The target is a DUF3467 domain-containing protein from Chlorobiaceae.

Target sequence: MQYQENSNPIHLEEKDMQTIYADGIANMLLVDGVVRFDLVNVTSVEKDKEPNVRSNATVALSLPAVIRIQDQLTKMIDKMVEDGILTKNNPAAN

Starting minibinder sequence: SLLEELIEKGQKILKEEYGATPKNLEEFKSYLKMGVEEWKEDNGYSDEDDDKPEVKEGMKRVFKLLLNIFKNQLSQ

Here is the predicted structure of the unmutated complex.
Amino acid sequence: MQYQENSNPIHLEEKDMQTIYADGIANMLLVDGVVRFDLVNVTSVEKDKEPNVRSNATVALSLPAVIRIQDQLTKMIDKMVEDGILTKNNPAAN
Amino acid sequence: SLLEELIEKGQKILKEEYGATPKNLEEFKSYLKMGVEEWKEDNGYSDEDDDKPEVKEGMKRVFKLLLNIFKNQLSQ
Repeated sequence: MQYQENSNPIHLEEKDMQTIYADGIANMLLVDGVVRFDLVNVTSVEKDKEPNVRSNATVALSLPAVIRIQDQLTKMIDKMVEDGILTKNNPAAN
Repeated sequence: SLLEELIEKGQKILKEEYGATPKNLEEFKSYLKMGVEEWKEDNGYSDEDDDKPEVKEGMKRVFKLLLNIFKNQLSQ
């Protein structure tokens, strides 16, 4: 049994989960409160050119969901910087 | 307020650099207000917390997210 402690529990249903691999995101739009973007995969790389990519899937998220995801990713990155795993850009470069 | 400053800053950029219509500018304002409110609610903040550094940073992150989305839409 895997419960989160404290006041913010997340209940995960254990169903047939899919793993979707993507190299990146493209074509992000916000229409009627829904953020849509493509998950893309690199198909080939040529010297001195941008990689060729192919859309693998489309993701649609509510704006609140995207904001929660951004917050989660930000906290994860901040933790990695605190732990010395990652170095953020130095403000002095501005 | 910081929210008002961010609205004005984003609207100026979108209008001057990306050719945003008045409708685009109003949509940006509305979504920014909504996004900031959603972020504050998710993190347990109210309007009395707006002067806290962590709230200001959260507002700026929502601002950057939305500004980039609108820039991308208007560039297509």

The structures and binding changes we will discuss are all computed, and none has been confirmed by measurement.

We begin with Y31D/N72L/Q76F in the binder, and predicted binding is much weaker than for the starting design, our reference. In the reference, Y31 lies against target L30 and G33 and hydrogen-bonds to the backbone of target D32 and G33. Binder N72 bonds to the backbone of target M28. Aspartate lacks tyrosine's ring and reach, and leucine has no polar side chain, so either loss could matter. The variant cannot be placed reliably on the target, so its own contacts are unknown.

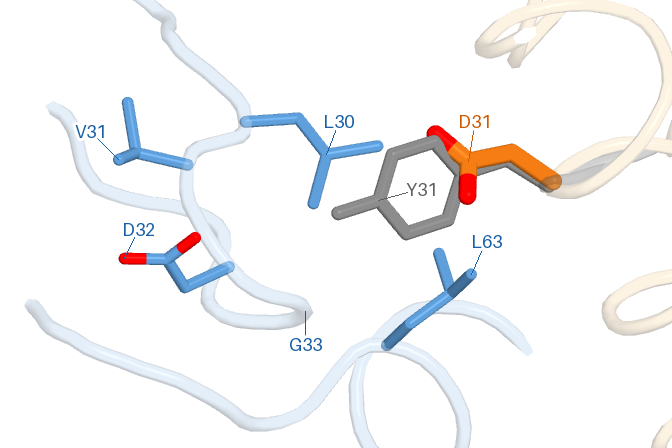
Y31D, overlaid on the reference pose near target L30, D32 and G33, with the old side chain gray, the new one orange and target residues blue. Each close-up shows one of several predicted models, with close polar atoms joined by dashes; only those that persist from model to model count as bonds in the text.

With M34E/V62I/L65D, predicted binding is greatly reduced, again with no dependable pose. Binder V62 normally rests against target I67, and binder L65 against target V66 and Q70, while M34 grazes target L63. Bringing two carboxylates to this largely hydrophobic surface is probably costly, though we cannot separate that from the extra bulk at 62.

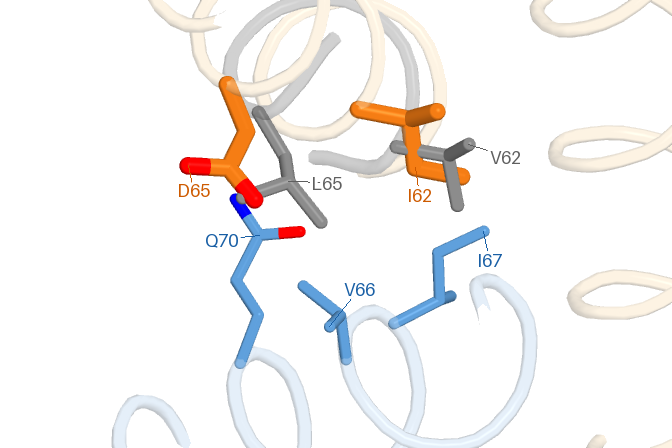
L65D and V62I beside target V66, I67 and Q70.

M34I/L66G/N72E also gives much weaker predicted binding and an uncertain placement. Binder M34 and L66 touch the target only lightly, but a glycine at 66 may destabilize the binder's third helix. Glutamate at 72 gives up the amide that can donate a hydrogen bond to the backbone of target M28.

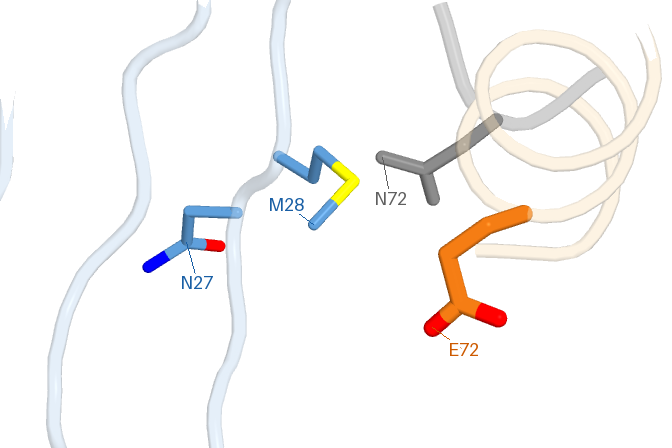
N72E beside target N27 and M28.

Next comes Y31Q/N72F, for which predicted binding falls sharply. Both original residues hydrogen-bond to the target's backbone. Glutamine could in principle still do so, but it has no ring to lay against target L30, and phenylalanine has no polar group to offer. Without a trustworthy pose, these remain inferences.

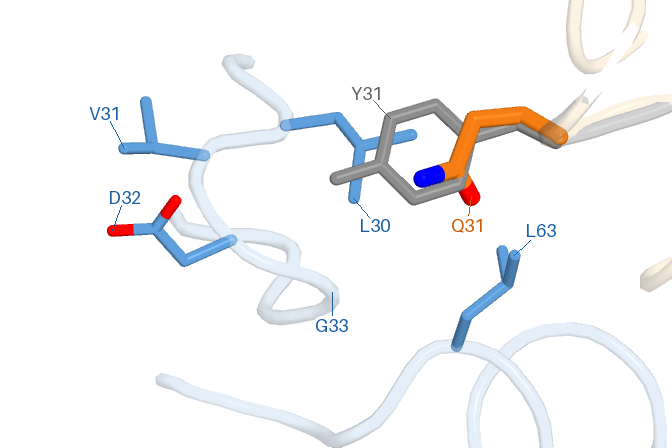
Y31Q overlaid on the reference pose, with target L30, D32, G33 and L63.

For Y31R/L65K, predicted binding is far weaker, and no clear binding mode emerges. One might expect arginine to suit the nearby target D32, but the tyrosine's bond is to that residue's backbone. The long, charged side chains may simply be poor substitutes against target L30 and V66.

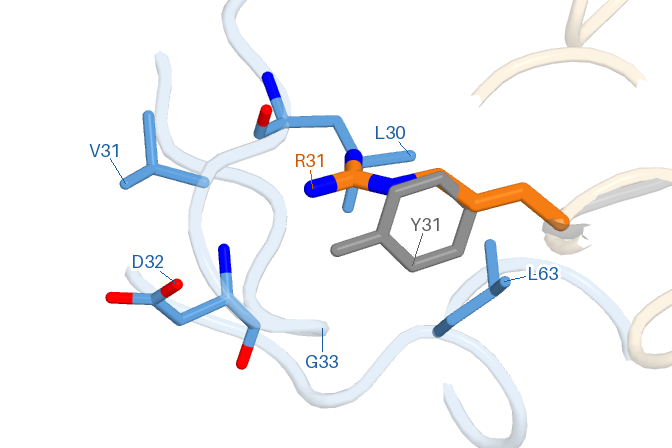
Y31R overlaid on the reference pose, near target L30, D32 and G33.

Y31M/F70L reduces predicted binding, although less severely than the designs so far. Methionine keeps some hydrophobic character at 31 but cannot reproduce the hydroxyl's hydrogen bonding. Binder F70 only brushes target L30, so shrinking it might matter more to the binder's own core. The pose is too uncertain to tell.

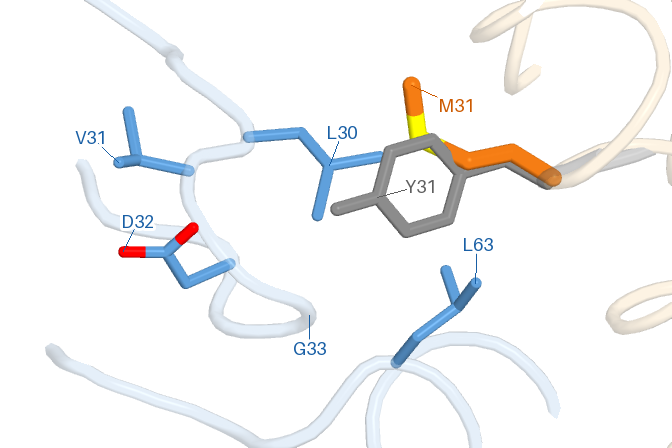
Y31M overlaid on the reference pose, among target L30, D32, G33 and L63.

Now take R61Y/N72R: predicted binding is much weaker. In the reference, binder R61 forms a salt bridge with target D71, leans on target T74 and shares a backbone hydrogen bond with target Q70. Tyrosine removes the charge, while arginine at 72 may be too long to preserve the bond to target M28. No reliable structure distinguishes these possibilities.

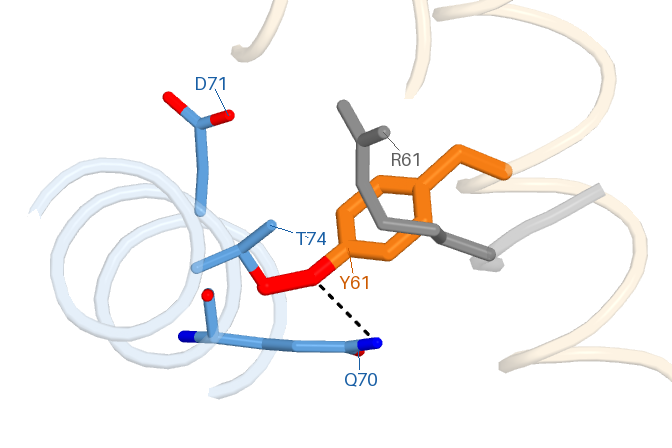
R61Y beside target Q70, D71 and T74.

E38F/L66Y/I69K strongly reduces predicted binding and leaves the placement unresolved. Binder I69 ordinarily nestles against target M28, L29 and L30, an unwelcoming place for lysine's charge. The new rings could also crowd the interface, since binder E38 already meets target P64 and binder L66 skims target L30 and L63.

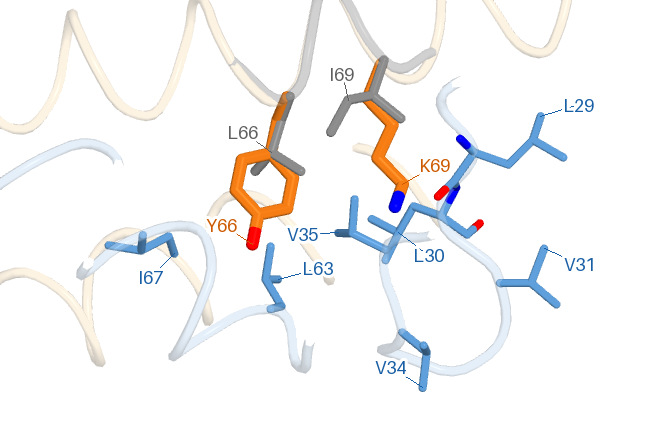
I69K and L66Y overlaid on the reference pose, near target L29, L30, L63 and I67.

With Y31I/G35F/Q76Y, predicted binding is again much weaker, with no convincing pose. Isoleucine can supply neither the flat ring nor the hydroxyl of Y31. Binder G35 sits just within reach of target I67, where a phenyl ring may not fit. Binder Q76 has only marginal contact with target N27 and L29 to lose.

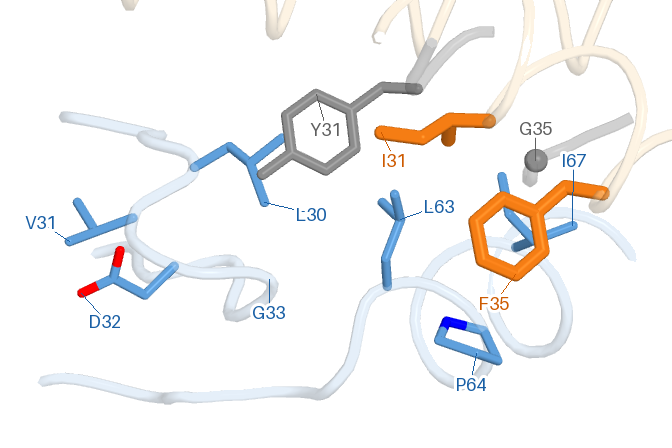
Y31I and G35F with target L30, D32, G33 and I67.

Y31M/M34L/L66Q lowers predicted binding by a large margin, and its pose is uncertain too. The same methionine at 31 did less harm in different company, so the partners probably matter. A polar glutamine at 66, near target L30 and L63, is one suspect. Every design lacking Y31 has fared worse, although that mutation has never come alone.

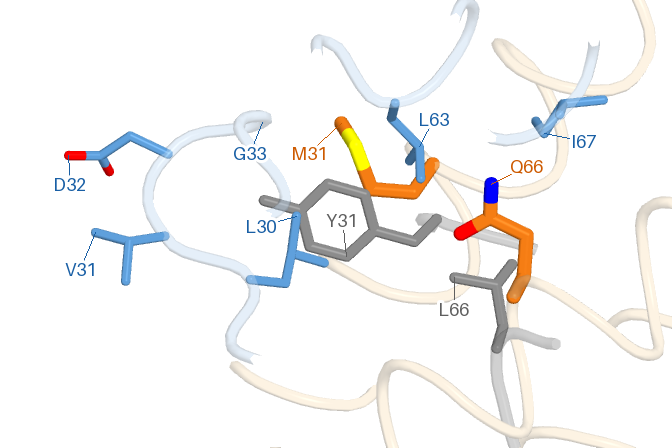
Y31M and L66Q near target L30, G33, L63 and I67.

For G35A/W39F, predicted binding is improved. Alanine's methyl group turns a glancing contact with target I67 into real packing, and alanine generally favors a helix more than glycine does. Phenylalanine at 39 stays against target D71 but gives up tryptophan's hydrogen bond to it and the contact with target I67.

The neighbors adjust as well. Binder E38 gains contact with target I67 and a salt bridge to target R68, while binder D42 loosens from target R68 and binder L65 from target V66. The second helix may be seating better, though neither mutation can take the credit alone. This design becomes the reference.

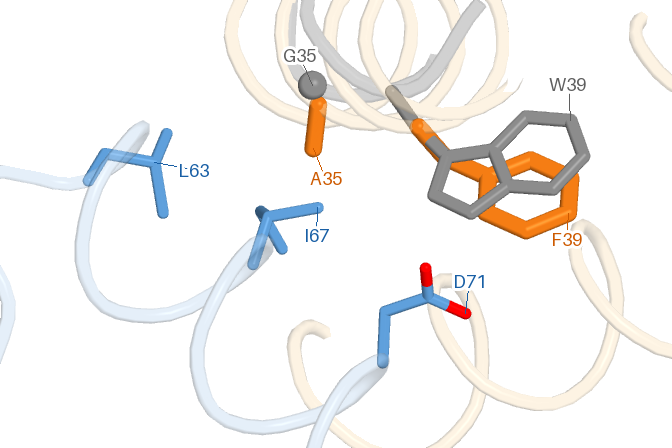
W39F and G35A beside target L63, I67 and D71.

On that background, Q11E/N24Q/D42Y makes predicted binding stronger. Positions 11 and 24 have no persistent target contact before or after. At 42, an aspartate that scarcely reached target R68 becomes a tyrosine that lies against target R68, D71 and Q72 and hydrogen-bonds to that glutamine. A ring can cover the carbon portions of these polar side chains while its hydroxyl finds a partner, which makes D42Y the likeliest contributor. Binder E38 also settles against target R68, and binder L65 eases away from target Q70. We carry all three mutations into the new reference.

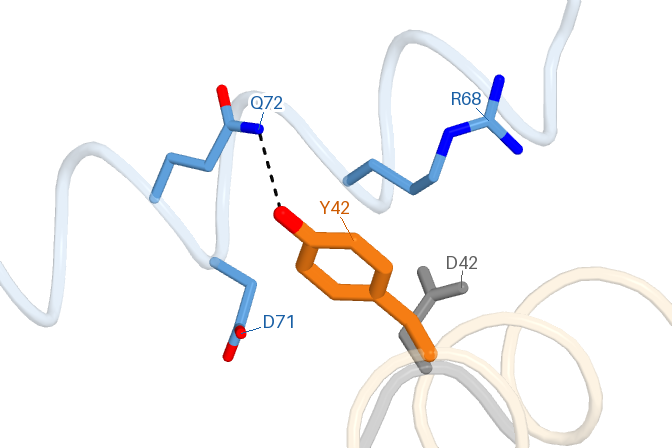
D42Y with target R68, D71 and Q72.

F39I/Y42W/L66I gives weaker predicted binding. Isoleucine at 39 touches target I67 as well as D71. Tryptophan at 42 covers the same target residues as tyrosine, but its hydrogen bond goes to D71 instead of Q72. Binder position 66 loses its faint contact with target L30, and binder R61 loses the backbone bond to target Q70. The altered hydrogen bonding may be responsible, but these similar contacts offer no firm explanation.

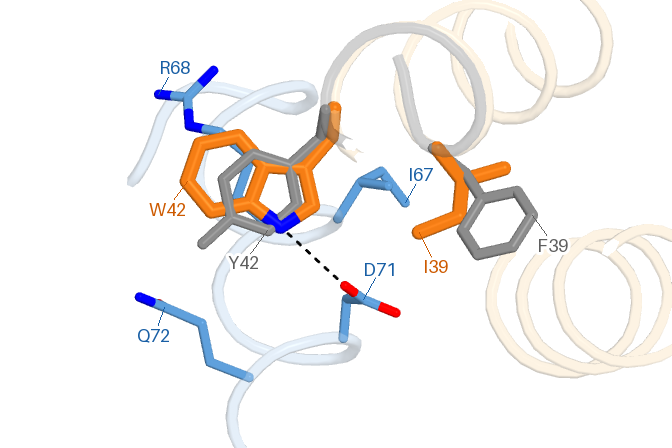
Y42W and F39I beside target I67, R68, D71 and Q72.

F39W/Y42D restores two starting residues, and predicted binding is greatly reduced. Tryptophan recovers its contact with target I67 and its bond to target D71, and binder L65 returns to target Q70. But aspartate at 42 reaches only target R68, and binder E38 loses its packing against target I67 and R68. Since A35, E11 and Q24 are all still present, this shows that F39 and Y42 matter as a pair, without dividing the effect between them.

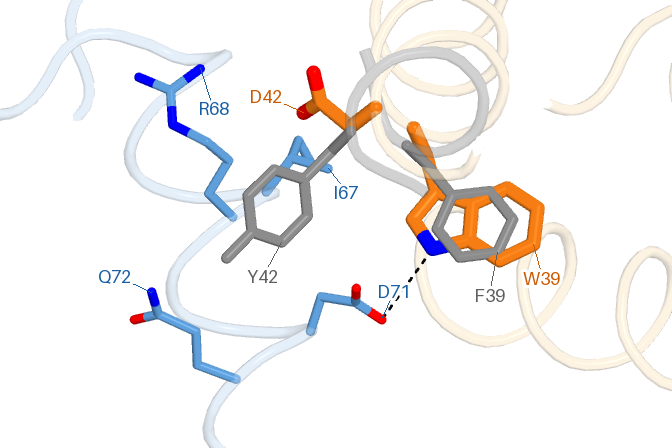
Y42D and F39W beside target I67, R68, D71 and Q72.

With A35K/F39Y/Y42V, predicted binding is far weaker, and the binder has no well-defined position. Lysine puts a long, charged chain where a methyl group met target I67. Tyrosine adds a hydroxyl near target D71, and valine is probably too short to span target R68, D71 and Q72. Any of these could contribute.

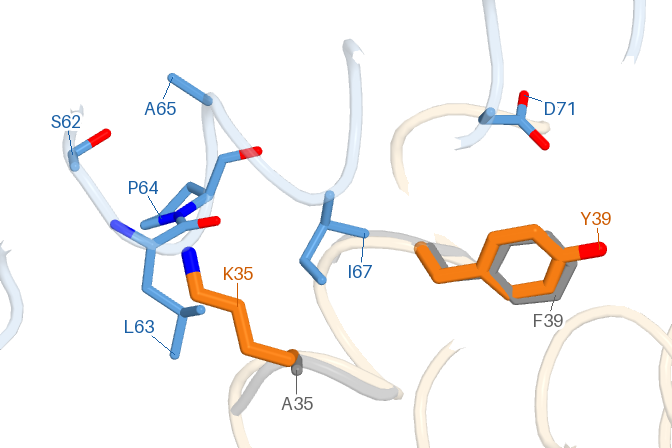
A35K and F39Y overlaid on the reference pose, near target L63, P64, I67 and D71.

Predicted binding is reduced for E38A/Q73A. Alanine at 38 still meets target P64 and I67 but loses target R68, salt bridge included. Alanine at 73 gives up glutamine's contact with target L29 and its bond to the backbone of target L30, and binder I69 slips off target L29 too. Binder A35 gains contact with target L63, and binder R61 makes a salt bridge to target D71, but these apparently do not compensate.

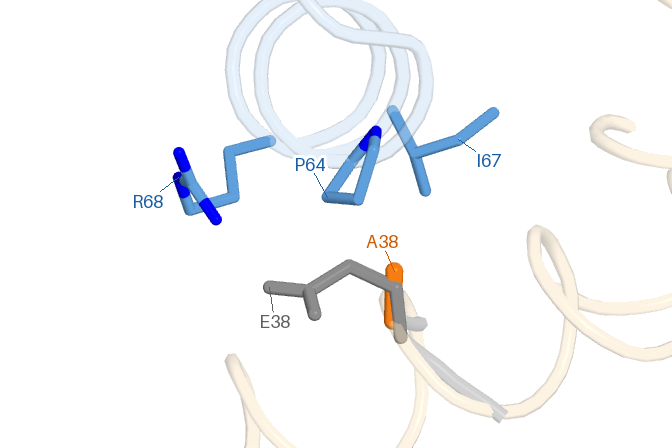
E38A with target P64, I67 and R68.

K33E/N43G/L65F leaves predicted binding essentially unchanged, so we keep the reference. Binder position 33 stays clear of the target. Phenylalanine at 65 makes firmer contact with target M28 and V66 than leucine did, while glycine at 43 forfeits hydrogen bonds to target D71 and K75. Binder R61 also loses its bond to target Q70, and binder I69 its contact with target L29. Gains and losses may cancel, or each may be small.

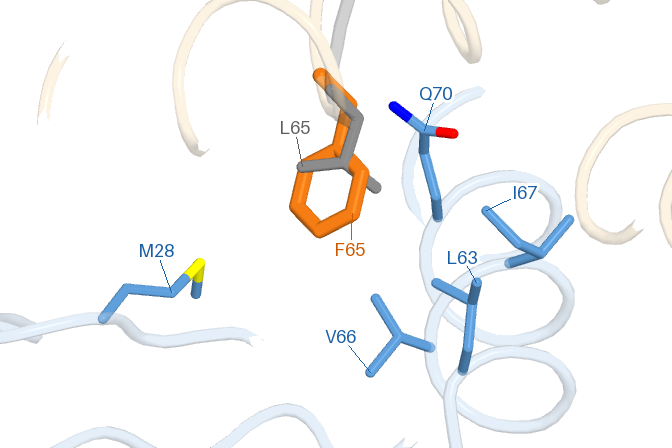
L65F among target M28, L63, V66, I67 and Q70.

For E38S/R61Y, predicted binding is much weaker, with no reliable pose. Serine cannot match glutamate's reach along target P64, I67 and R68 or form its salt bridge. Tyrosine displaces the arginine that sits by target Q70 and T74. Both designs containing R61Y do badly, but each carries another mutation that could be to blame.

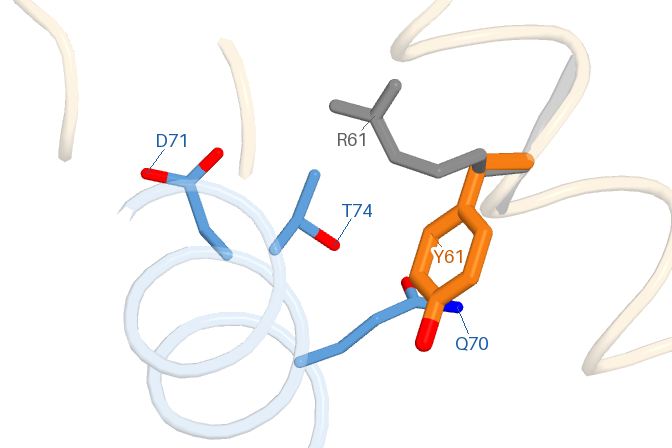
R61Y overlaid on the reference pose, beside target Q70, D71 and T74.

The best design overall therefore carries Q11E/N24Q/G35A/W39F/D42Y. Its predicted binding is much stronger than that of the starting design, and its interface is modelled with confidence.

Final sequence: SLLEELIEKGEKILKEEYGATPKQLEEFKSYLKMAVEEFKEYNGYSDEDDDKPEVKEGMKRVFKLLLNIFKNQLSQ

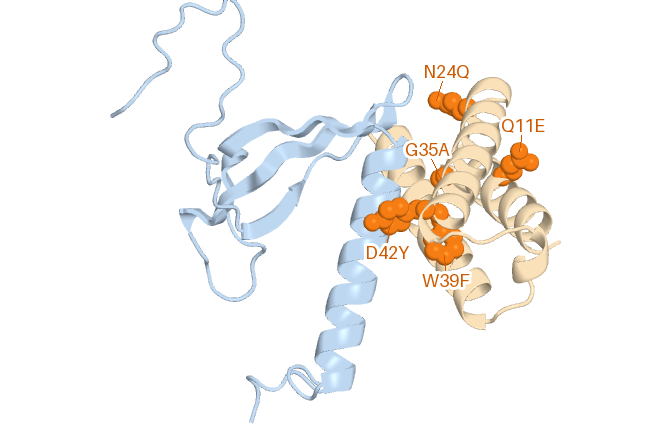
The final complex, with the target pale blue, the binder pale orange and side chains that differ from the start as orange spheres.

So what does this target want? Along the target's helix, the predictions favor a small alanine at binder position 35 and valine at 62 against I67, with glutamate at 38 to pair with target R68. They favor phenylalanine at 39 together with tyrosine at 42, covering target R68, D71 and Q72. Binder R61 holds on beside target Q70 and T74, while binder N43 bonds to target D71 and K75 but may be replaceable.

Along the target's stretch from M28 to G33, the predictions favor tyrosine at binder position 31 and glutamine at 73, both combining packing with hydrogen bonds to the target's backbone, and a hydrophobic isoleucine at 69.

They argue against replacing Y31, putting large side chains at 35, shortening 38 or 42, or introducing charge at 65 or 69. Because every design combines mutations, these preferences are firmer for the combinations than for any single residue.